Side-chain replacements in a minibinder against an HNH endonuclease

Our target is an HNH endonuclease sequence: MSNRLPCINPRCRRTAAAEKYPGSDEIICNGCYKSLPPALRQRWKTLTGRNRKLNRLHKKGAYRVPERNRQWWRISIRYDRAWTAFWLSLKLYFNQSETPVGIEDFLKENGIV

Our starting design is a 63-residue minibinder: HPSPKEKQERFVKFLLKKEKEMEKAFKKIDKLQDKYGPEFAKKAKEIAELLFIIAVIEFRANN

A model of the two together, with the target as the first chain:
């Protein structure tokens, strides 16, 4: 119902309370996270590690002056791009066994693939 | 012929390669937002995401 977020894995029934993850449409449960191939888990750790480091520097005031404040926003936007692209790759990873039968047939019928 | 494990490793490597390409595309689109506005940038990113999905479908069809 409207207050629960599904796991990114369509085969998983786990959900999370939406208020714990404001602004999110999906989550990844611990079991599905642990099922990821090492390369995807490493990418997750790399991106989240970068974000934690940037947040620590921000809290210490490293970016308080105007010139460094613009640097902070530039770095934050770069992180958002990387995370958005990565999240899509996770969605496609979990949907590999659910390649839409209709979409593949549609593309073949129209000469796209 | 590749094993199921080898097919998965190839697919993950492909996904990570396409992730990097999409990140670069988003950067280019953000630069164009100053000229063409936020609605252009939003739609351009949606198109980039669709092209990523199509590339995955093509990869599966050829592997």
């Amino acid at each position: 119902m409207s207050n629960r977020l599904p796991c990114i894995n369509p085969r998983c029934r786990r959900t999370a309370a939406a208020e714990k993850y404001p602004g999110s449409d999906e989550i990844i449960c611990n079991g599905c996270y642990k099922s990821l191939p090492p390369a995807l888990r490493q990418r997750w750790k790399t991106l989240t590690g970068r974000n934690r480091k940037l947040n620590r520097l921000h809290k210490k005031g490293a970016y308080r002056v105007p010139e460094r404040n613009r640097q902070w926003w530039r770095i934050s936007i770069r992180y958002d791009r990387a995370w958005t692209a990565f999240w899509l790759s996770l969605k496609l990873y979990f949907n590999q066994s659910e390649t839409p039968v209709g979409i593949e047939d549609f593309l073949k019928e129209n000469g796209i693939v | 012929h590749p094993s199921p494990k080898e097919k998965q490793e190839r697919f993950v490597k492909f996904l990570l390669k396409k992730e990097k390409e999409m990140e670069k595309a988003f950067k280019k689109i953000d630069k164009l937002q100053d000229k063409y506005g936020p609605e252009f940038a939003k739609k351009a990113k949606e198109i980039a995401e669709l092209l990523f999905i199509i590339a995955v479908i093509e990869f599966r069809a050829n592997n």

The site is mostly helical. The binder's first helix runs from target Pro37, Leu40 and Tyr93, past Arg43 and Ala85, to Arg81, while its second helix covers target Leu88 and Leu92 and reaches the loop at Gln96. All the structures here are predicted, and every binding verdict is computed from them rather than measured. We compare each mutant with the template, meaning the best design so far.

1. When E19V/F26W is introduced, the predicted complex is weaker. In the template, binder Glu19 forms a salt bridge with target Arg43 and lies against Ala85 and Phe86, while binder Phe26 rests on target Arg81 and Thr84. The mutant cannot be placed reliably. Valine cannot keep the bridge and tryptophan needs more room, so either could be responsible.

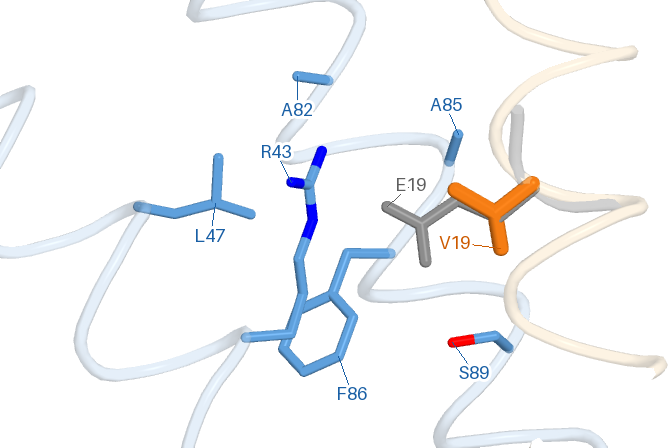
Binder replacement E19V, with the old side chain gray, the new one orange, and target residues including Arg43, Ala85 and Phe86 blue. Dashes in these pictures mark polar contacts in a single prediction; some don't hold up in repeat predictions, and the text doesn't count them.

2. L15E/E23D gives a far worse predicted binder. Binder Leu15 normally sits against target Ser89 and Tyr93, and binder Glu23 pairs with target Arg43. With no dependable pose, we can only infer that burying a charge at 15 is costly, or that the shorter acid at 23 fits poorly.

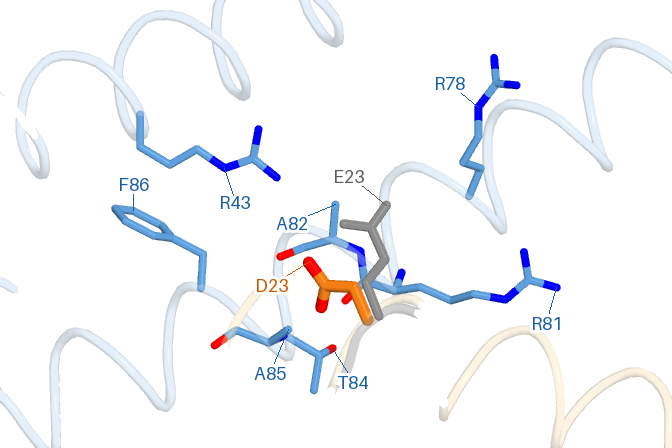
E23D laid onto the template's pose, near target Arg43, Arg81 and Ala82.

3. For E49F, the computed verdict is much looser binding than the template's. Binder Glu49 leans on target Leu88, so a hydrophobic ring might seem a natural fit, yet no convincing complex emerges. Perhaps the ring is too bulky, but that contact alone does not explain the loss.

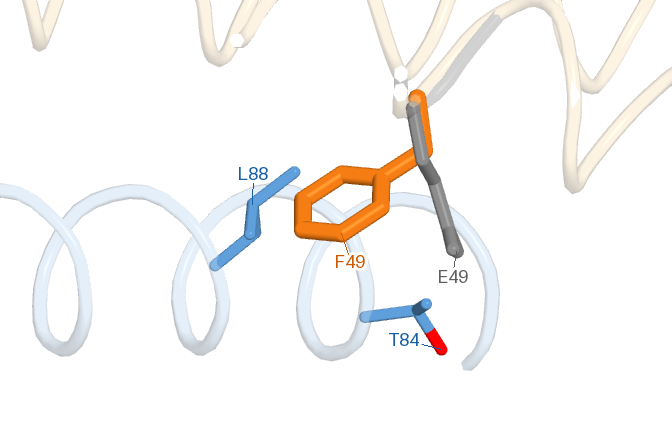
E49F laid onto the template's pose, beside target Thr84 and Leu88.

4. After E23D/F52Y, the binder is predicted to bind more loosely. Its Phe52 nestles among target Leu88, Ser89 and Leu92, where tyrosine's extra hydroxyl may not fit. But the pose is uncertain, and the acid that reaches target Arg43 is again shortened, so we cannot separate the two effects.

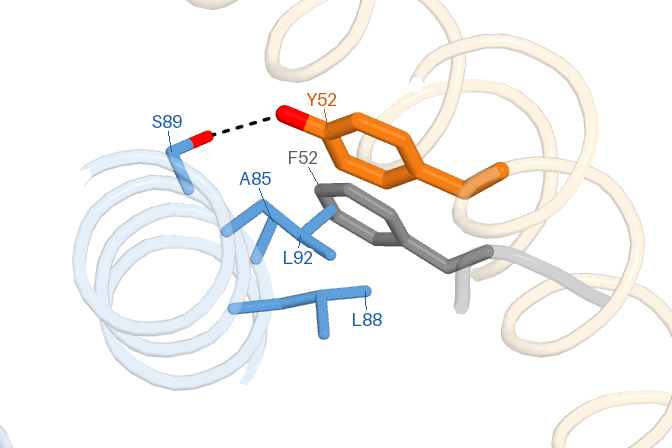
F52Y among target Leu88, Ser89 and Leu92.

5. With F52H, the binder likely ranks above the template. Its His52 keeps target Leu88 and Leu92 but gives up Ser89, which now makes a backbone hydrogen bond with binder Leu15. A smaller side chain may let the helices settle more comfortably. This mutant becomes the template.

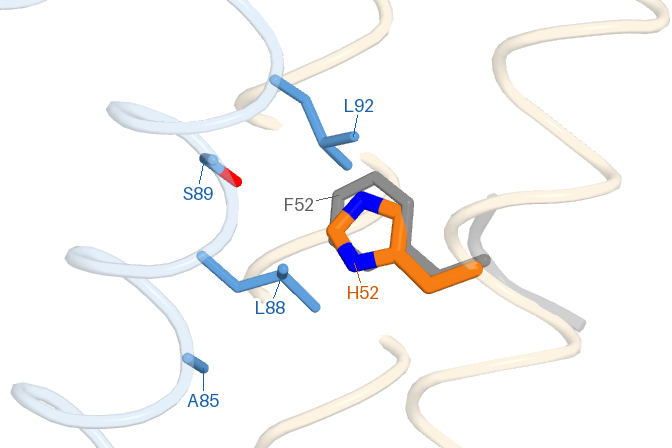
F52H among target Leu88, Ser89 and Leu92.

6. D30V is expected to weaken binding greatly. Binder Asp30 lies against target Arg81 and forms a salt bridge with it. Valine has no charge to offer, and the mutant finds no reliable pose. Since this replacement comes alone, it suggests that the charge pair anchors this end of the helix.

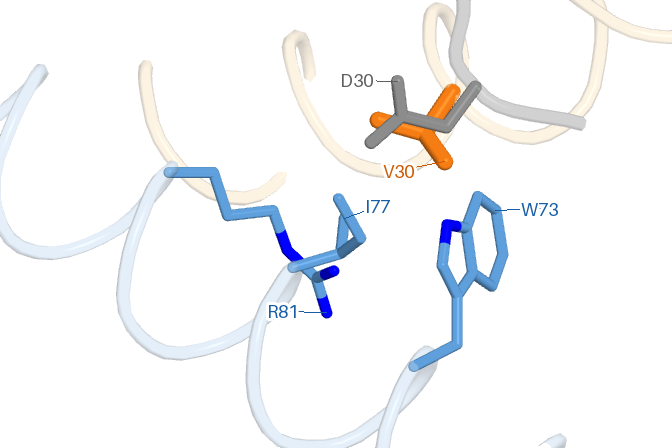
D30V near target Trp73, Ile77 and Arg81.

7. When we introduce R60Q, the modelled complex is weaker. Binder Arg60 donates a hydrogen bond to the backbone of target Gln96. Glutamine still touches that residue but loses the bond, plausibly for lack of reach. Farther away, the salt bridge from binder Glu23 to target Arg43 also disappears.

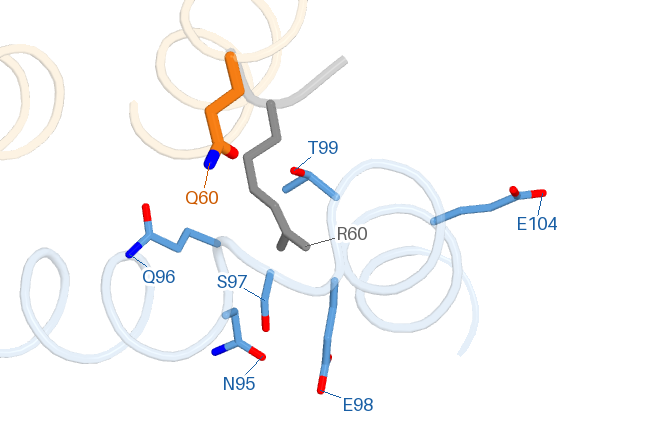
R60Q beside target Gln96, Glu98 and Thr99.

8. K27G/I54G makes a much worse binder in the prediction. Binder Lys27 lies along target Arg81, and binder Ile54 meets target Val113. With glycines, the first contact dwindles to a graze and the second no longer holds. Glycine also destabilizes helices, so the binder's own fold may suffer.

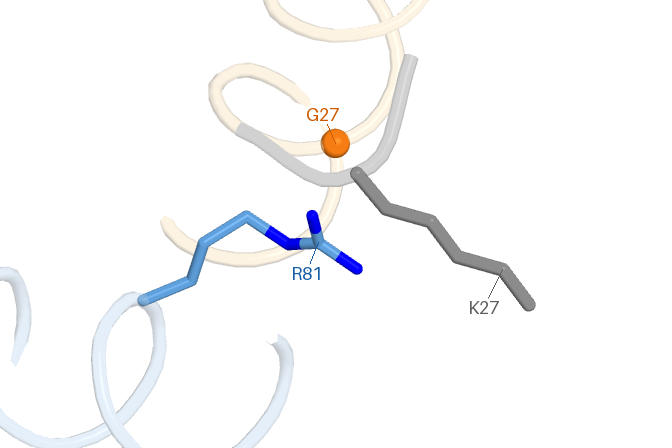
K27G beside target Arg81.

9. For R60E, we expect a far looser hold than the template's. Glutamate cannot donate the hydrogen bond that binder Arg60 gives to the backbone of target Gln96, and it may be repelled by target Glu98 and Glu104 nearby. That could explain why it fares worse than glutamine, though we have no trustworthy pose to check.

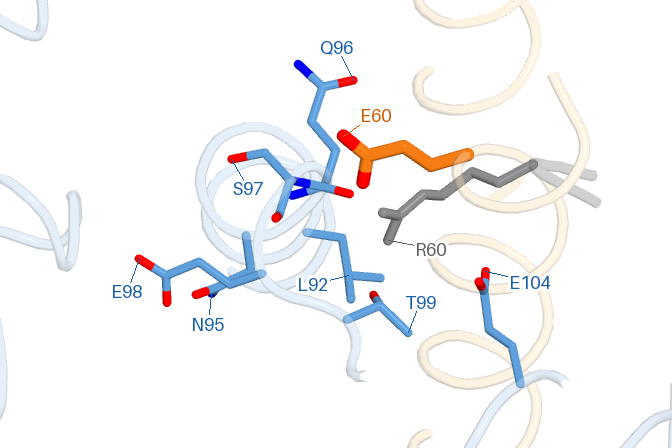
R60E laid onto the template's pose, near target Gln96, Glu98 and Glu104.

10. After V12E, the binder is predicted to bind much more loosely. Its Val12 fits against target Pro37 and Leu40, a nonpolar patch, and the mutant has no clear placement. A carboxylate here would presumably shed water without finding a compensating charge.

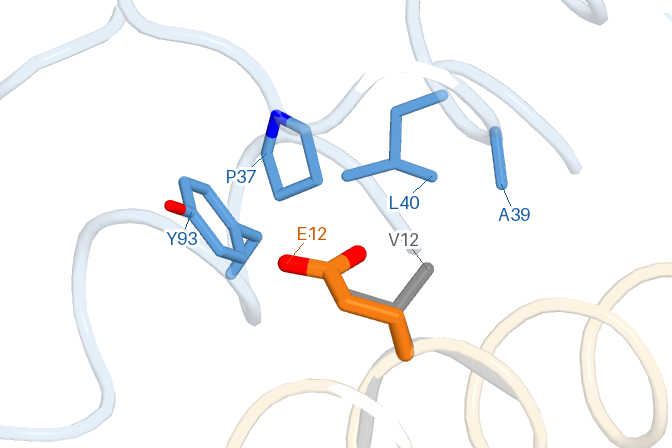
V12E laid onto the template's pose, near target Pro37, Leu40 and Tyr93.

11. With Q8F/L15I, the binder likely falls far below the template. Binder Gln8 hydrogen-bonds to target Tyr93, and binder Leu15 presses on the same residue. Phenylalanine cannot make that bond, and isoleucine branches closer to the backbone than leucine does. Either might explain why no settled complex is predicted.

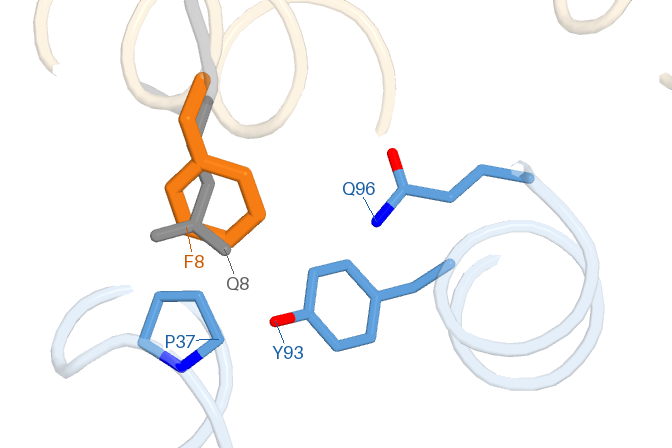
Q8F laid onto the template's pose, near target Pro37, Tyr93 and Gln96.

12. V12Q/I57M is expected to weaken binding sharply. In the template, binder Val12 touches target Pro37 and Leu40, and binder Ile57 touches target Glu104. The mutant's placement is unresolved. A polar group on the nonpolar patch is again a reasonable suspect, but the methionine may contribute.

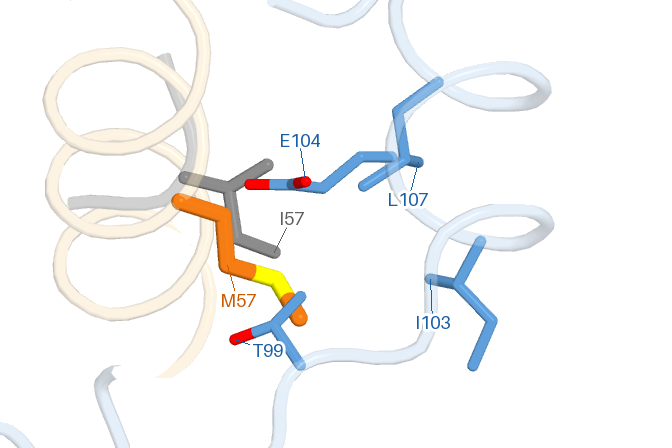
I57M laid onto the template's pose, near target Ile103, Glu104 and Leu107.

13. When R60H/A61E goes in, the predicted complex is far weaker, with no dependable pose. Histidine is probably too short to copy binder Arg60's bond to the backbone of target Gln96. Binder Ala61 only brushes target Lys108, and a glutamate there adds negative charge near an already acidic stretch of the target.

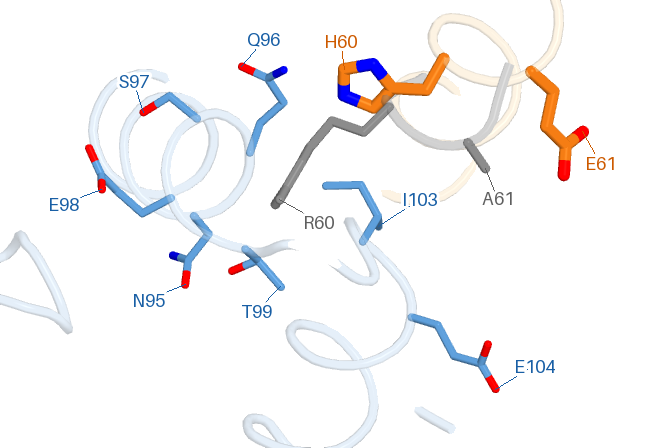
R60H/A61E near target Gln96, Glu98 and Glu104.

14. Q8E/E46K yields a better predicted binder. Binder Glu8 keeps glutamine's contact with target Pro37 and its hydrogen bond to Tyr93, and now also rests against that tyrosine. A carboxylate is a good acceptor for a tyrosine hydroxyl. Binder position 46 has no consistent target contact before or after in this comparison, but its charge reversal could still matter. We carry both forward.

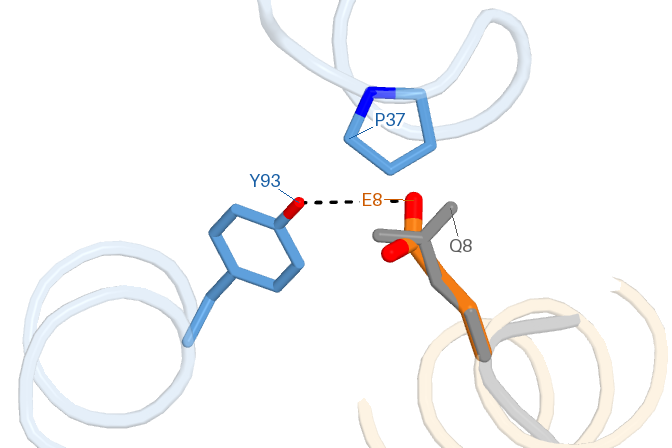
Q8E beside target Pro37 and Tyr93, with the old binder laid onto the new pose.

15. For E23I/H52M, the predicted result is tighter binding than the template's. Binder Ile23 gives up the salt bridge to target Arg43 and the contact with Arg81, keeping only Ala82. Binder Met52 reaches target Leu88, Ser89 and Leu92, whereas histidine in this template touches only Leu88. Better nonpolar packing at either position may outweigh the lost bridge. Both replacements join the template.

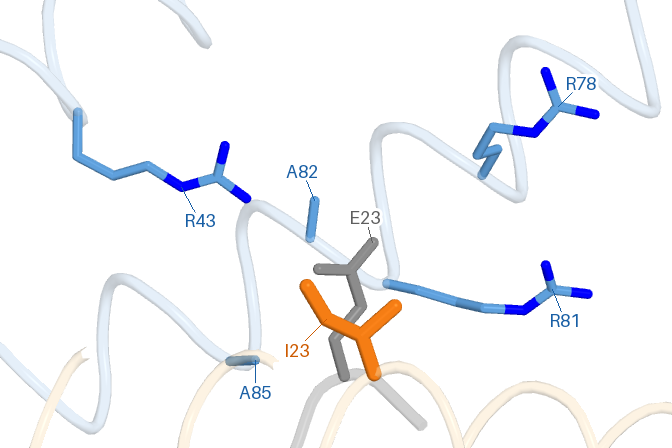
E23I near target Arg43, Arg81 and Ala82.

16. After K27D, the binder is expected to hold less tightly. Notice that its Asp27 keeps lysine's contact with target Arg81 and even adds a salt bridge, so the contacts do not explain the result. Aspartate's poor helix propensity, or repulsion from binder Asp30 one turn away, might be the cost.

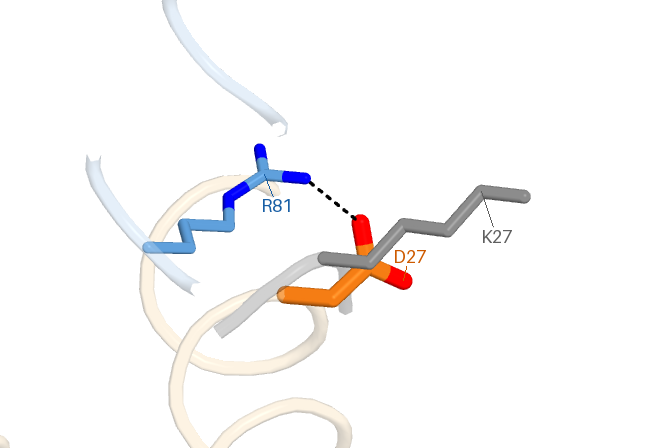
K27D beside target Arg81.

17. With L15V/K46T, the binder likely ranks below the template. Its residue 15 trades target Tyr93 for Ser89, and threonine loses the contact that binder Lys46 now makes with target Phe106. Other contacts shift too: binder Glu19 gains a hydrogen bond to target Ser89, for example, while binder Glu8 slips off target Pro37. The gains apparently do not repay the lost packing.

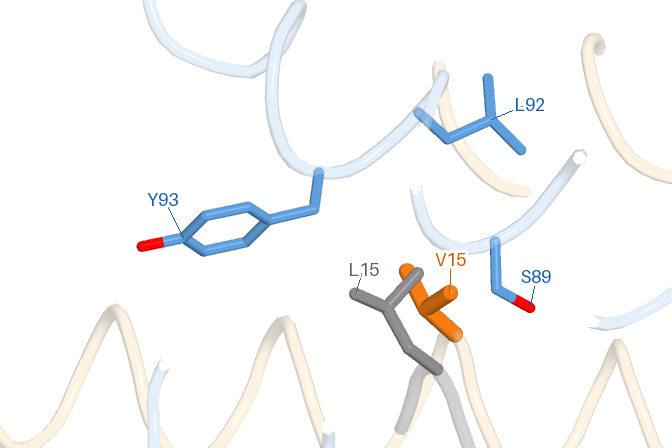
L15V near target Ser89, Leu92 and Tyr93.

18. E19V/K46F is expected to weaken binding severely. Binder Glu19 can no longer pair with target Arg43 once it is valine, and a ring replaces binder Lys46 beside target Phe106. No reliable pose results. With isoleucine at 23, Glu19 is the binder's only salt bridge to that arginine, which may make it harder to spare, though E19V is never tested alone.

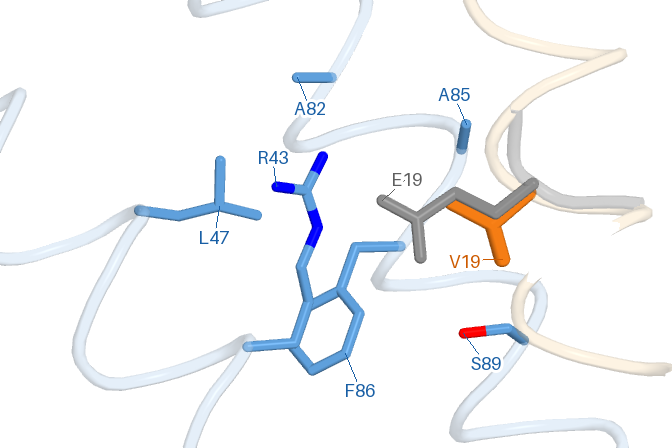
E19V laid onto the template's pose, near target Arg43, Ala85 and Phe86.

19. When F11V/I53Y is introduced, the predicted complex is about as tight as before. Binder residue 11 loses target Tyr93, while binder Tyr53 keeps isoleucine's contacts with target Leu92 and Ile103. Binder Arg60 gains a hydrogen bond to the backbone of target Tyr93, and binder Met22 leaves target Leu88. These changes may cancel out, and we keep the template.

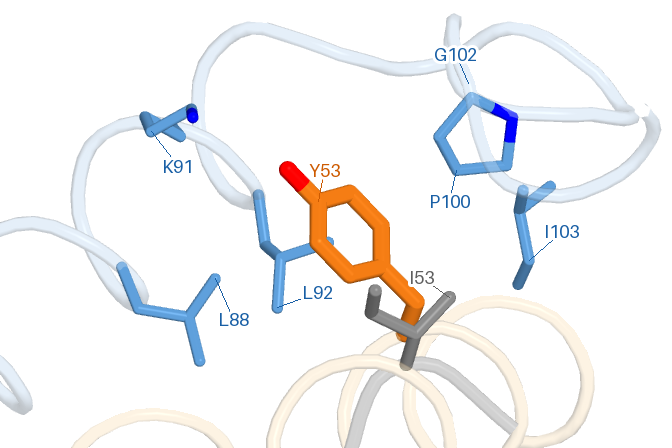
I53Y near target Leu88, Leu92 and Ile103.

The best design overall is therefore mutant 15, which carries Q8E/E23I/E46K/F52M and is predicted to bind far better than the start.

Here is its sequence: HPSPKEKEERFVKFLLKKEKEMIKAFKKIDKLQDKYGPEFAKKAKKIAELLMIIAVIEFRANN

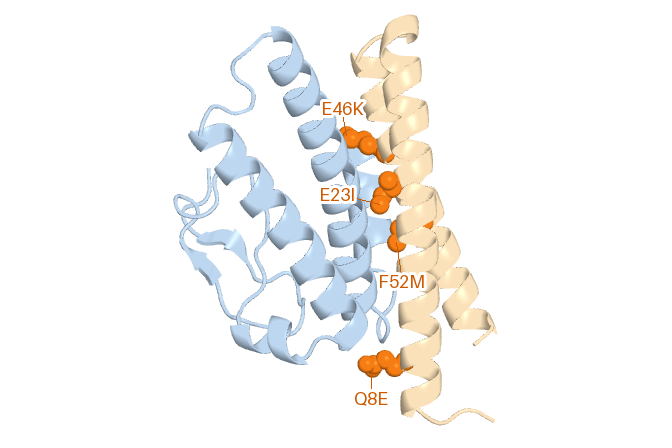
The whole final complex, with the target pale blue, the binder pale orange, and side chains that differ from the start as orange spheres.

So what does this target want? On the binder's first helix, the predictions favor acids at 19 and 30, facing target Arg43 and Arg81, and a hydrogen-bond acceptor at 8, facing target Tyr93. Among these they favor nonpolar side chains: binder Val12 on target Pro37 and Leu40, binder Leu15 on target Tyr93, and binder Ile23 on target Ala82. On the second helix, they favor something slimmer than phenylalanine at 52, against target Leu88 and Leu92, and arginine at 60 to reach the backbone of target Gln96. Remember that the binder's Glu8 and Lys46 are supported only as a pair, as are its Ile23 and Met52.

The predictions argue against polar residues at binder position 12, phenylalanine at 49, shorter or acidic residues at 60, and paired glycines at 27 and 54. They also caution us against judging by salt bridges alone, since one mutant gains a bridge and ranks lower, while another loses one and ranks higher.